# Nanobody variants against a Frankia response regulator

The target comes from a Frankia response regulator with a CheY-like receiver domain and a winged-helix DNA-binding domain.

Target sequence: MLVVDDNEMLRALLGRILCAEGFRVSVAGSVEEALRLDAAAHDVLLIDLRLGGRSGADLIDELRRIDPAVTARCLVLTGAPGLDPVPAGLPVVTKPFTADELVAAVRGVLPADRGHGADRG

Starting nanobody, numbered sequentially rather than by an antibody scheme: AVQLQASGGGFVQPGGSLRLSCAASGFTFSTYNMGWFRQAPGKEREFVSAIFSIFDFTYYADSVKGRFTISRDNSKNTVYLQMNSLRAEDTATYYCAAARYLGSNDPEYYDYWGQGTQVTVSS

Structure prediction before any mutation:
Amino acid sequence: MLVVDDNEMLRALLGRILCAEGFRVSVAGSVEEALRLDAAAHDVLLIDLRLGGRSGADLIDELRRIDPAVTARCLVLTGAPGLDPVPAGLPVVTKPFTADELVAAVRGVLPADRGHGADRG
Amino acid sequence: AVQLQASGGGFVQPGGSLRLSCAASGFTFSTYNMGWFRQAPGKEREFVSAIFSIFDFTYYADSVKGRFTISRDNSKNTVYLQMNSLRAEDTATYYCAAARYLGSNDPEYYDYWGQGTQVTVSS
């Protein structure tokens, strides 16, 4: 799975939490880095809406052009609920959150019969 | 009532060491994330280090990485900051803070704050 967040501390913490849950985790600090890491090829995408002056919604729009089915694999992070426009129909985790809330939201994006198997090595 | 009591500050020469302590009460310490921030006169409060309840995950600002070590003792409800190889630019009031939930390293995501302890590094 891929985690896209411009905050270095949160990016490292999310990576640690998700690795402990059995995910193989790649991290990106920007829209440009996420695209260089072939974001559309990941089974789950955790995308912050605020990426250093760019929107995570811009990344999602770009990924839709690459793979229209990508939105079924996207989970959105936001720190300003009700102020940031959230892409329609995508699940959302609001900052701040608990580790349990994050993991449950990620597993909710996976198919029910593949809750942790798709991106485990 | 929540209280965070920071101590261990003082005067030290460049290259010296200090150990800060922050004793906590009024909340379930083991479930909270603990952080250290600092503020020099005329500057904004800046993040120094955090230790999270999950995995005891630690994170450091680049300016202190390799010199400072954060740790916690849940049996004493205390977080520590070991500061080695101190420099003049480390001079500040150091504040401990506590957060129930995960967020960025911005002060706005911390729920409780101590009164601070002064660290002065001068030759």

Every structure and every effect on binding here is a computed prediction, not a measurement.

## The CDR2 and CDR3 loops

Engineered into the starting design, which is the first reference, F55Y and L102W are predicted to loosen binding greatly. In the reference, binder Phe55 rests on target Arg16, Ile17 and Ala20. Binder Leu102 lies against target Leu13, Phe97 and Ala99, with a backbone-to-backbone hydrogen bond to Phe97. The candidate cannot be placed reliably on the target. Added bulk may be the cause, but either substitution could be responsible.

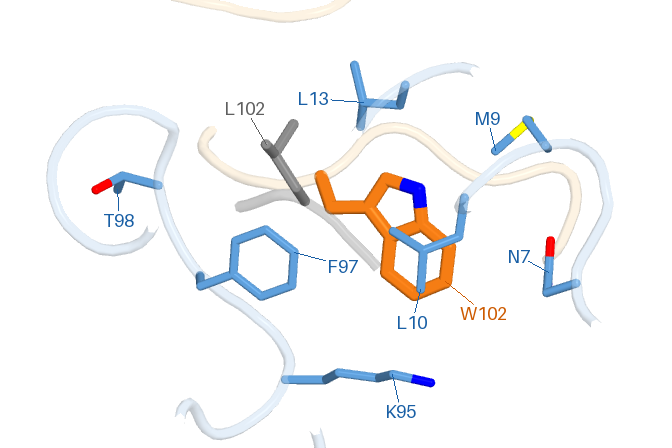
L102W is shown with the old side chain gray, the new one orange, and target Asn7, Met9, Leu10, Leu13, Lys95, Phe97 and Thr98 blue. Dashes in these pictures mark polar contacts in a single prediction; the description keeps to bonds found in a majority of the models.

There is reason to expect that I54M with F55M makes binding much weaker. Binder Ile54 only grazes target Leu13, Ile17 and Ala99, while Phe55 lies against the helix. Methionine is also hydrophobic but more flexible, and it may hold this part of the loop less firmly. No dependable arrangement emerges to test that idea, and the reference stays.

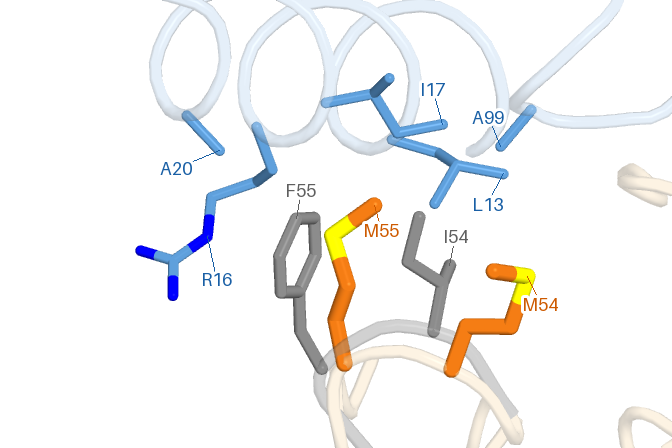
I54M and F55M are shown with target Leu13, Arg16, Ile17, Ala20 and Ala99.

With F52Y and T58P, the modelled binder grips the target far worse. Binder Phe52 covers target Met9 and Leu13, a nonpolar patch that may offer a tyrosine hydroxyl no partner. Binder Thr58 has no lasting target contact. The candidate's placement is uncertain, and this pair alone cannot separate the two effects.

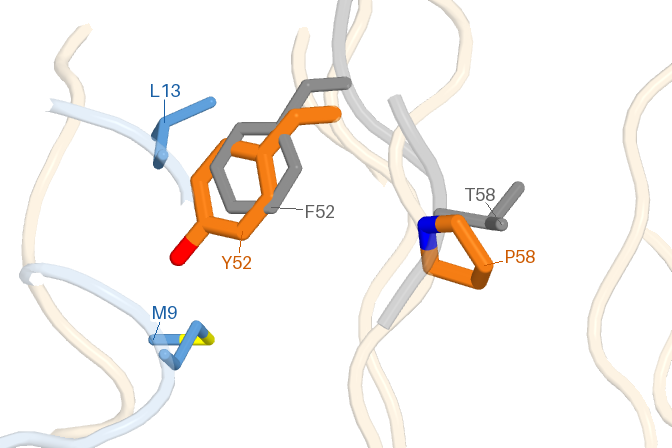
F52Y and T58P are shown with target Met9 and Leu13.

When F55W and Y101I enter the reference, predicted binding declines sharply. Tryptophan enlarges the ring facing target Arg16, Ile17 and Ala20, while isoleucine removes the ring that binder Tyr101 lays on target Pro96, Phe97 and Thr98. Either change of shape could spoil the fit, but the new contacts cannot be assigned. Neither substitution is kept.

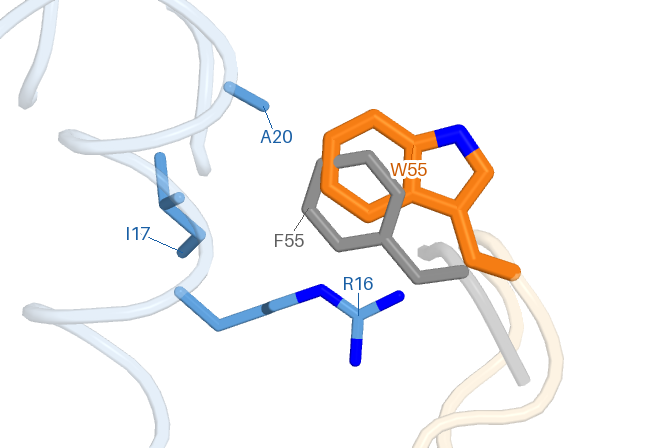
F55W is shown laid onto the reference's pose, beside target Arg16, Ile17 and Ala20.

Swapping in T58P alone is expected to leave a much weaker binder, with no well-defined position on the target. Since Thr58 makes no steady contact, the effect is probably indirect. Proline restricts the backbone and removes an amide hydrogen, which could distort the strand carrying binder Phe57 and Tyr59. This substitution would suffice to explain the earlier paired loss, so the effect of F52Y remains unknown.

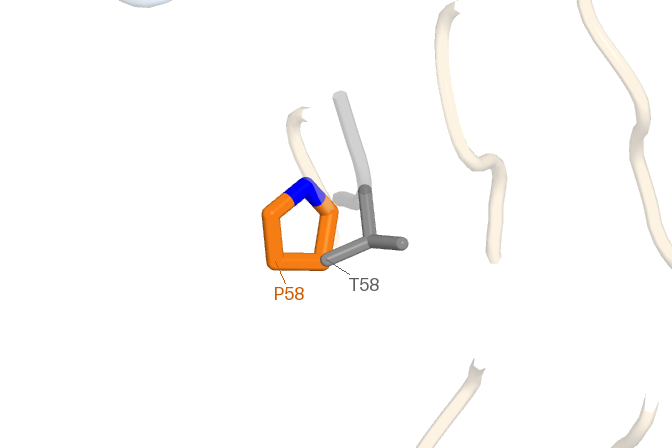
T58P is shown with no target residue near enough to draw.

Built into the reference, Y59N greatly loosens computed binding. Binder Tyr59 hydrogen-bonds to target Glu8 and leans on both Glu8 and Met9. Asparagine can form hydrogen bonds too, but is probably too short to stand in for the ring and its hydroxyl. The candidate finds no convincing fit and is dropped.

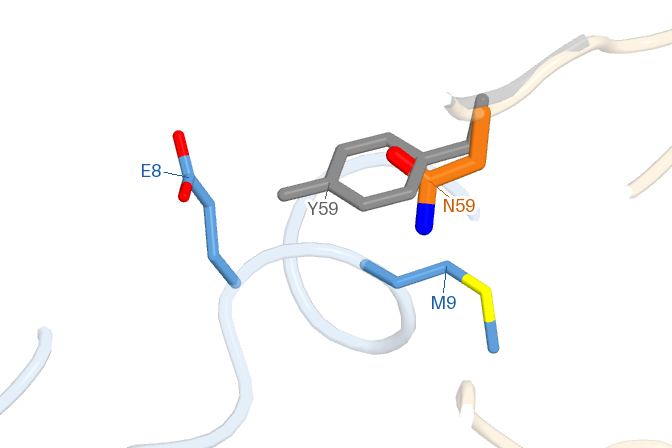
Y59N is shown laid onto the reference's pose, beside target Glu8 and Met9.

Y101H with L102M is expected to make binding neither stronger nor weaker. Binder His101 keeps the tyrosine's contacts with target Pro96, Phe97 and Thr98. Binder Met102 retains the leucine's contacts and backbone hydrogen bond, and also reaches target Ile17 and Thr98. Touching more residues brings no evident net gain, so the starting design remains the reference.

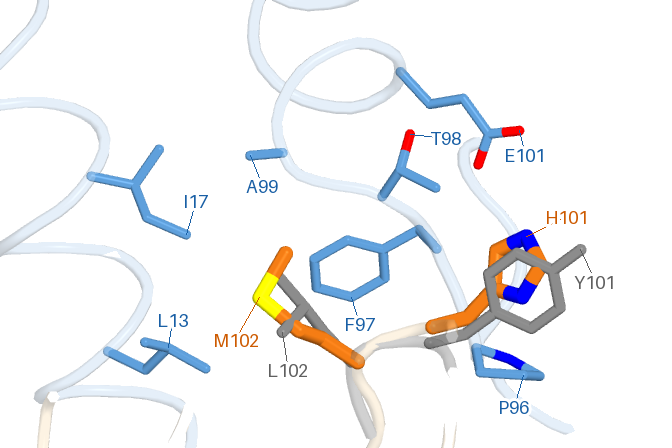
Y101H and L102M are shown with target Leu13, Ile17, Pro96, Phe97, Thr98, Ala99 and Glu101.

With F57I, the binder is predicted to grip the target far worse. Binder Phe57 spans target Ala12, Leu13 and Arg16 along one helix face. Isoleucine is also nonpolar, yet the candidate has no trustworthy bound arrangement. This suggests that the ring's reach and flat shape matter beyond simple hydrophobicity.

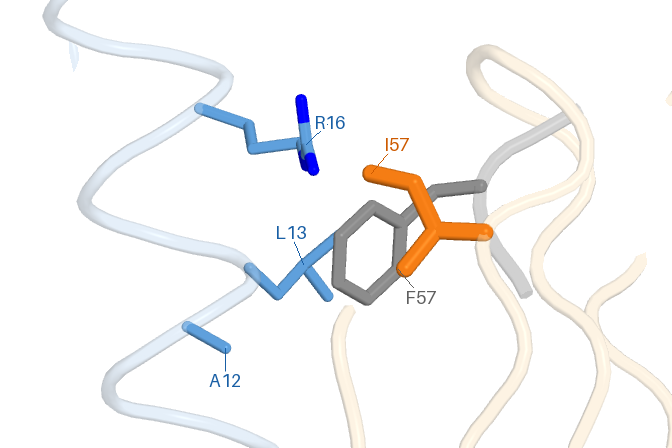
F57I is shown with target Ala12, Leu13 and Arg16.

When Y101K is introduced, predicted binding improves greatly. Binder Lys101 still lies along target Pro96, Phe97 and Thr98, and adds a salt bridge to the target's Glu101. Lysine seems to suit this site because its hydrocarbon stem preserves the packing while its charged tip reaches the acid. Binder Phe57 loses contact with target Arg16, apparently at a tolerable cost. This candidate becomes the reference.

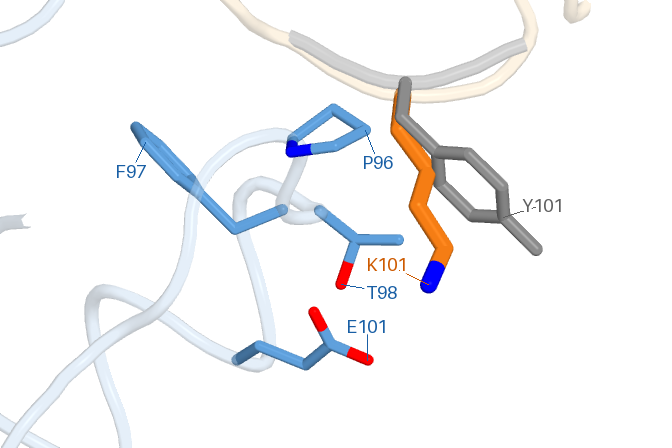
Y101K is shown with target Pro96, Phe97, Thr98 and Glu101.

Swapping in F55L and T58I is expected to give a stronger binder. Binder Leu55 gives up target Ala20, keeps Arg16 and Ile17, and gains a backbone hydrogen bond to Arg16. Nearby, binder Ile54 settles against target Ile17, and binder Phe57 regains Arg16. The smaller leucine may let the loop sit closer. Ile58 has no steady target contact but could influence the strand, so neither substitution earns sole credit. Both join Lys101 in the new reference.

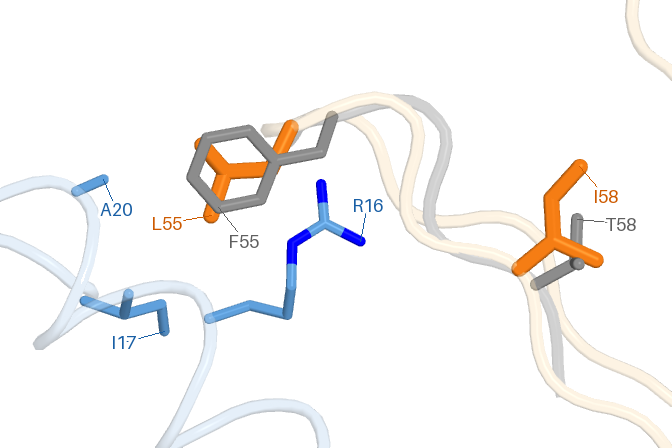
F55L and T58I are shown with target Arg16, Ile17 and Ala20.

## Contacts around target Met9 and Pro96

Engineered into this reference, Y59G and L102I loosen modelled binding. Binder Gly59 loses the hydrogen bond and packing with target Glu8 and only brushes Met9. Binder Ile102 keeps target Leu13, Phe97 and the backbone hydrogen bond, but loses Ala99. A cost from removing the tyrosine would agree with Y59N, although both substitutions may contribute. Neither is carried forward.

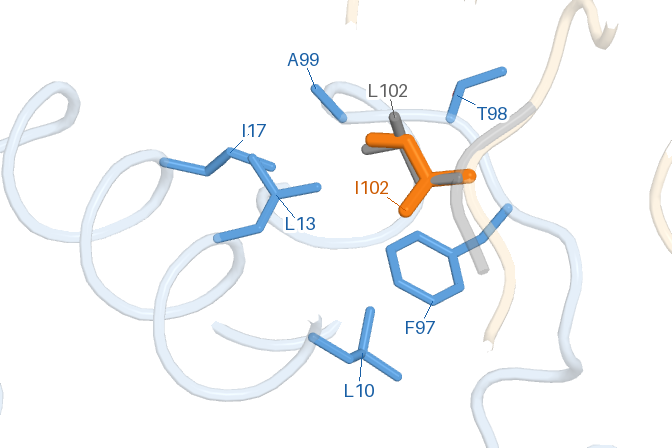
L102I is shown with target Leu10, Leu13, Ile17, Phe97, Thr98 and Ala99.

There is reason to expect that F52V with K101Y makes binding much weaker. Valine offers less surface than binder Phe52 for covering target Met9 and Leu13, and tyrosine cannot form the salt bridge to target Glu101. The candidate cannot be positioned with confidence. Because the starting design has a defined interface with Tyr101, the smaller residue at 52 probably adds to the loss.

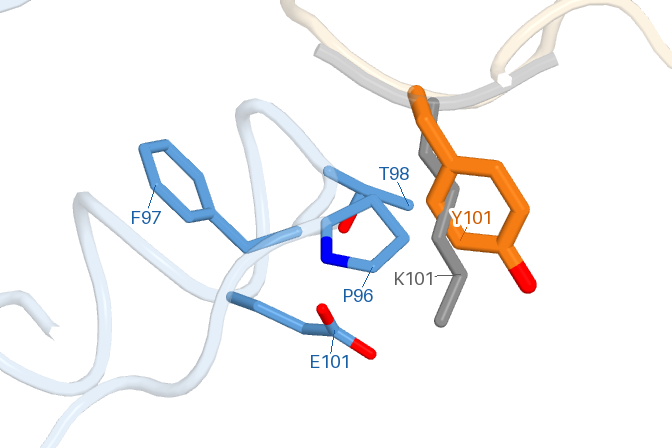
K101Y is shown with target Pro96, Phe97, Thr98 and Glu101.

## Contacts around target Asn7 and Ile17

With L55V and Y109I, the binder's predicted grip is far worse. Binder Val55 keeps the leucine's contacts with target Arg16 and Ile17, including the hydrogen bond. Binder Tyr109 rests on target Lys95 and Pro96, whereas Ile109 reaches only Pro96. Elsewhere, binder Phe47 leaves target Met9, and binder Asn105 loses its hydrogen bond to target Asn7. The pattern points toward position 109, though no candidate isolates it. The reference stands.

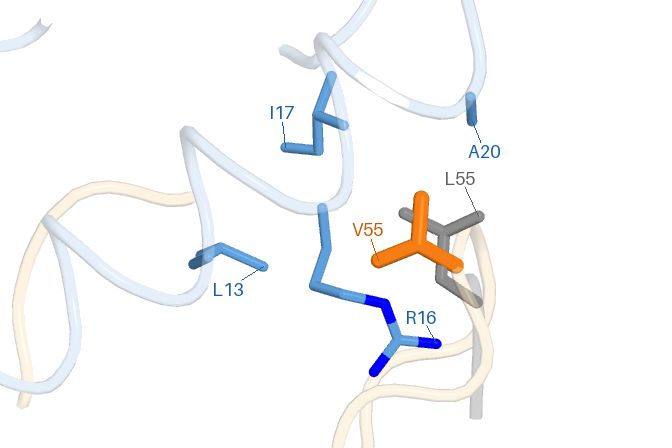
L55V is shown with target Leu13, Arg16, Ile17 and Ala20.

When S104G is introduced, computed binding holds about steady. Binder Ser104 sits against target Asn7, while glycine only skims Asn7, Met9 and Leu10. The serine side chain therefore seems to contribute little, and the reference is unchanged.

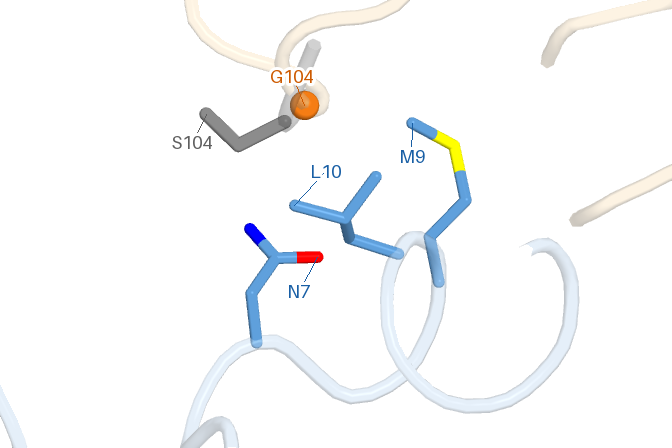
S104G is shown with target Asn7, Met9 and Leu10.

Swapping in I54G is predicted to leave a weaker binder. Glycine removes the contact with target Ile17, and binder Leu55 loses both its packing and its hydrogen bond with target Arg16. Binder Asp56 takes up Arg16 instead, through a salt bridge and a backbone hydrogen bond. These polar gains apparently fail to repay the losses, so Ile54 stays.

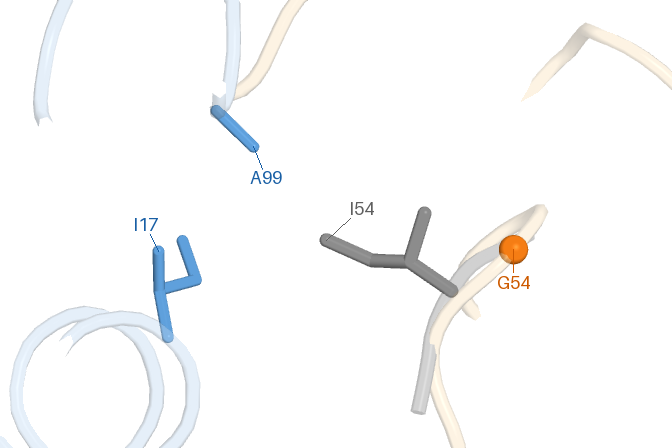
I54G is shown with target Ile17 and Ala99.

## The whole interface

The best design overall carries F55L, T58I and Y101K. Its interface is modelled with confidence, and its predicted binding is far better than that of the start.

Final sequence: AVQLQASGGGFVQPGGSLRLSCAASGFTFSTYNMGWFRQAPGKEREFVSAIFSILDFIYYADSVKGRFTISRDNSKNTVYLQMNSLRAEDTATYYCAAARKLGSNDPEYYDYWGQGTQVTVSS

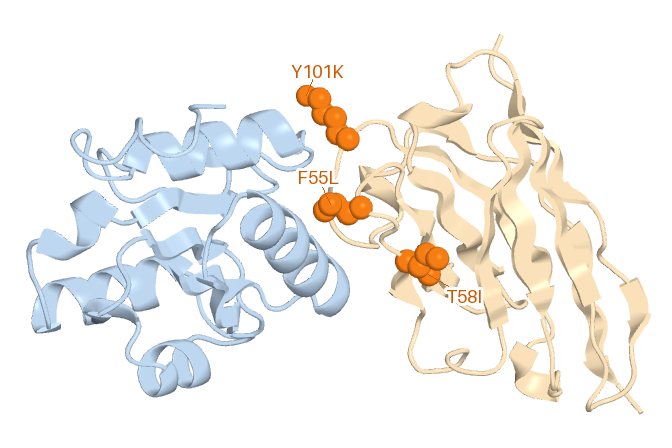
The final complex is shown with the target pale blue, the binder pale orange, and the F55L, T58I and Y101K side chains as orange spheres.

The predictions favor a binder that covers the target helix from Met9 to Ile17 with well-fitted nonpolar side chains. On the binder, that means aromatic rings at 57, 59 and probably 52, with Tyr59 also hydrogen-bonding to target Glu8. Aliphatic Ile54 and Leu55 suit the surface around target Ile17, with Leu55 tested only alongside Ile58.

Along the target's Lys95 to Thr98 loop, they favor a long, positive side chain at binder position 101 that can reach target Glu101. Leucine or perhaps methionine fits at 102, keeping the backbone hydrogen bond to target Phe97, and tyrosine is probably worth retaining at 109. Position 104 tolerates glycine.

The predictions disfavor proline at 58, removal of the side chain at 54, and loss of the rings at 57 and 59. Larger aromatics at 55 or 102 also look unfavorable, although that evidence comes only from paired substitutions.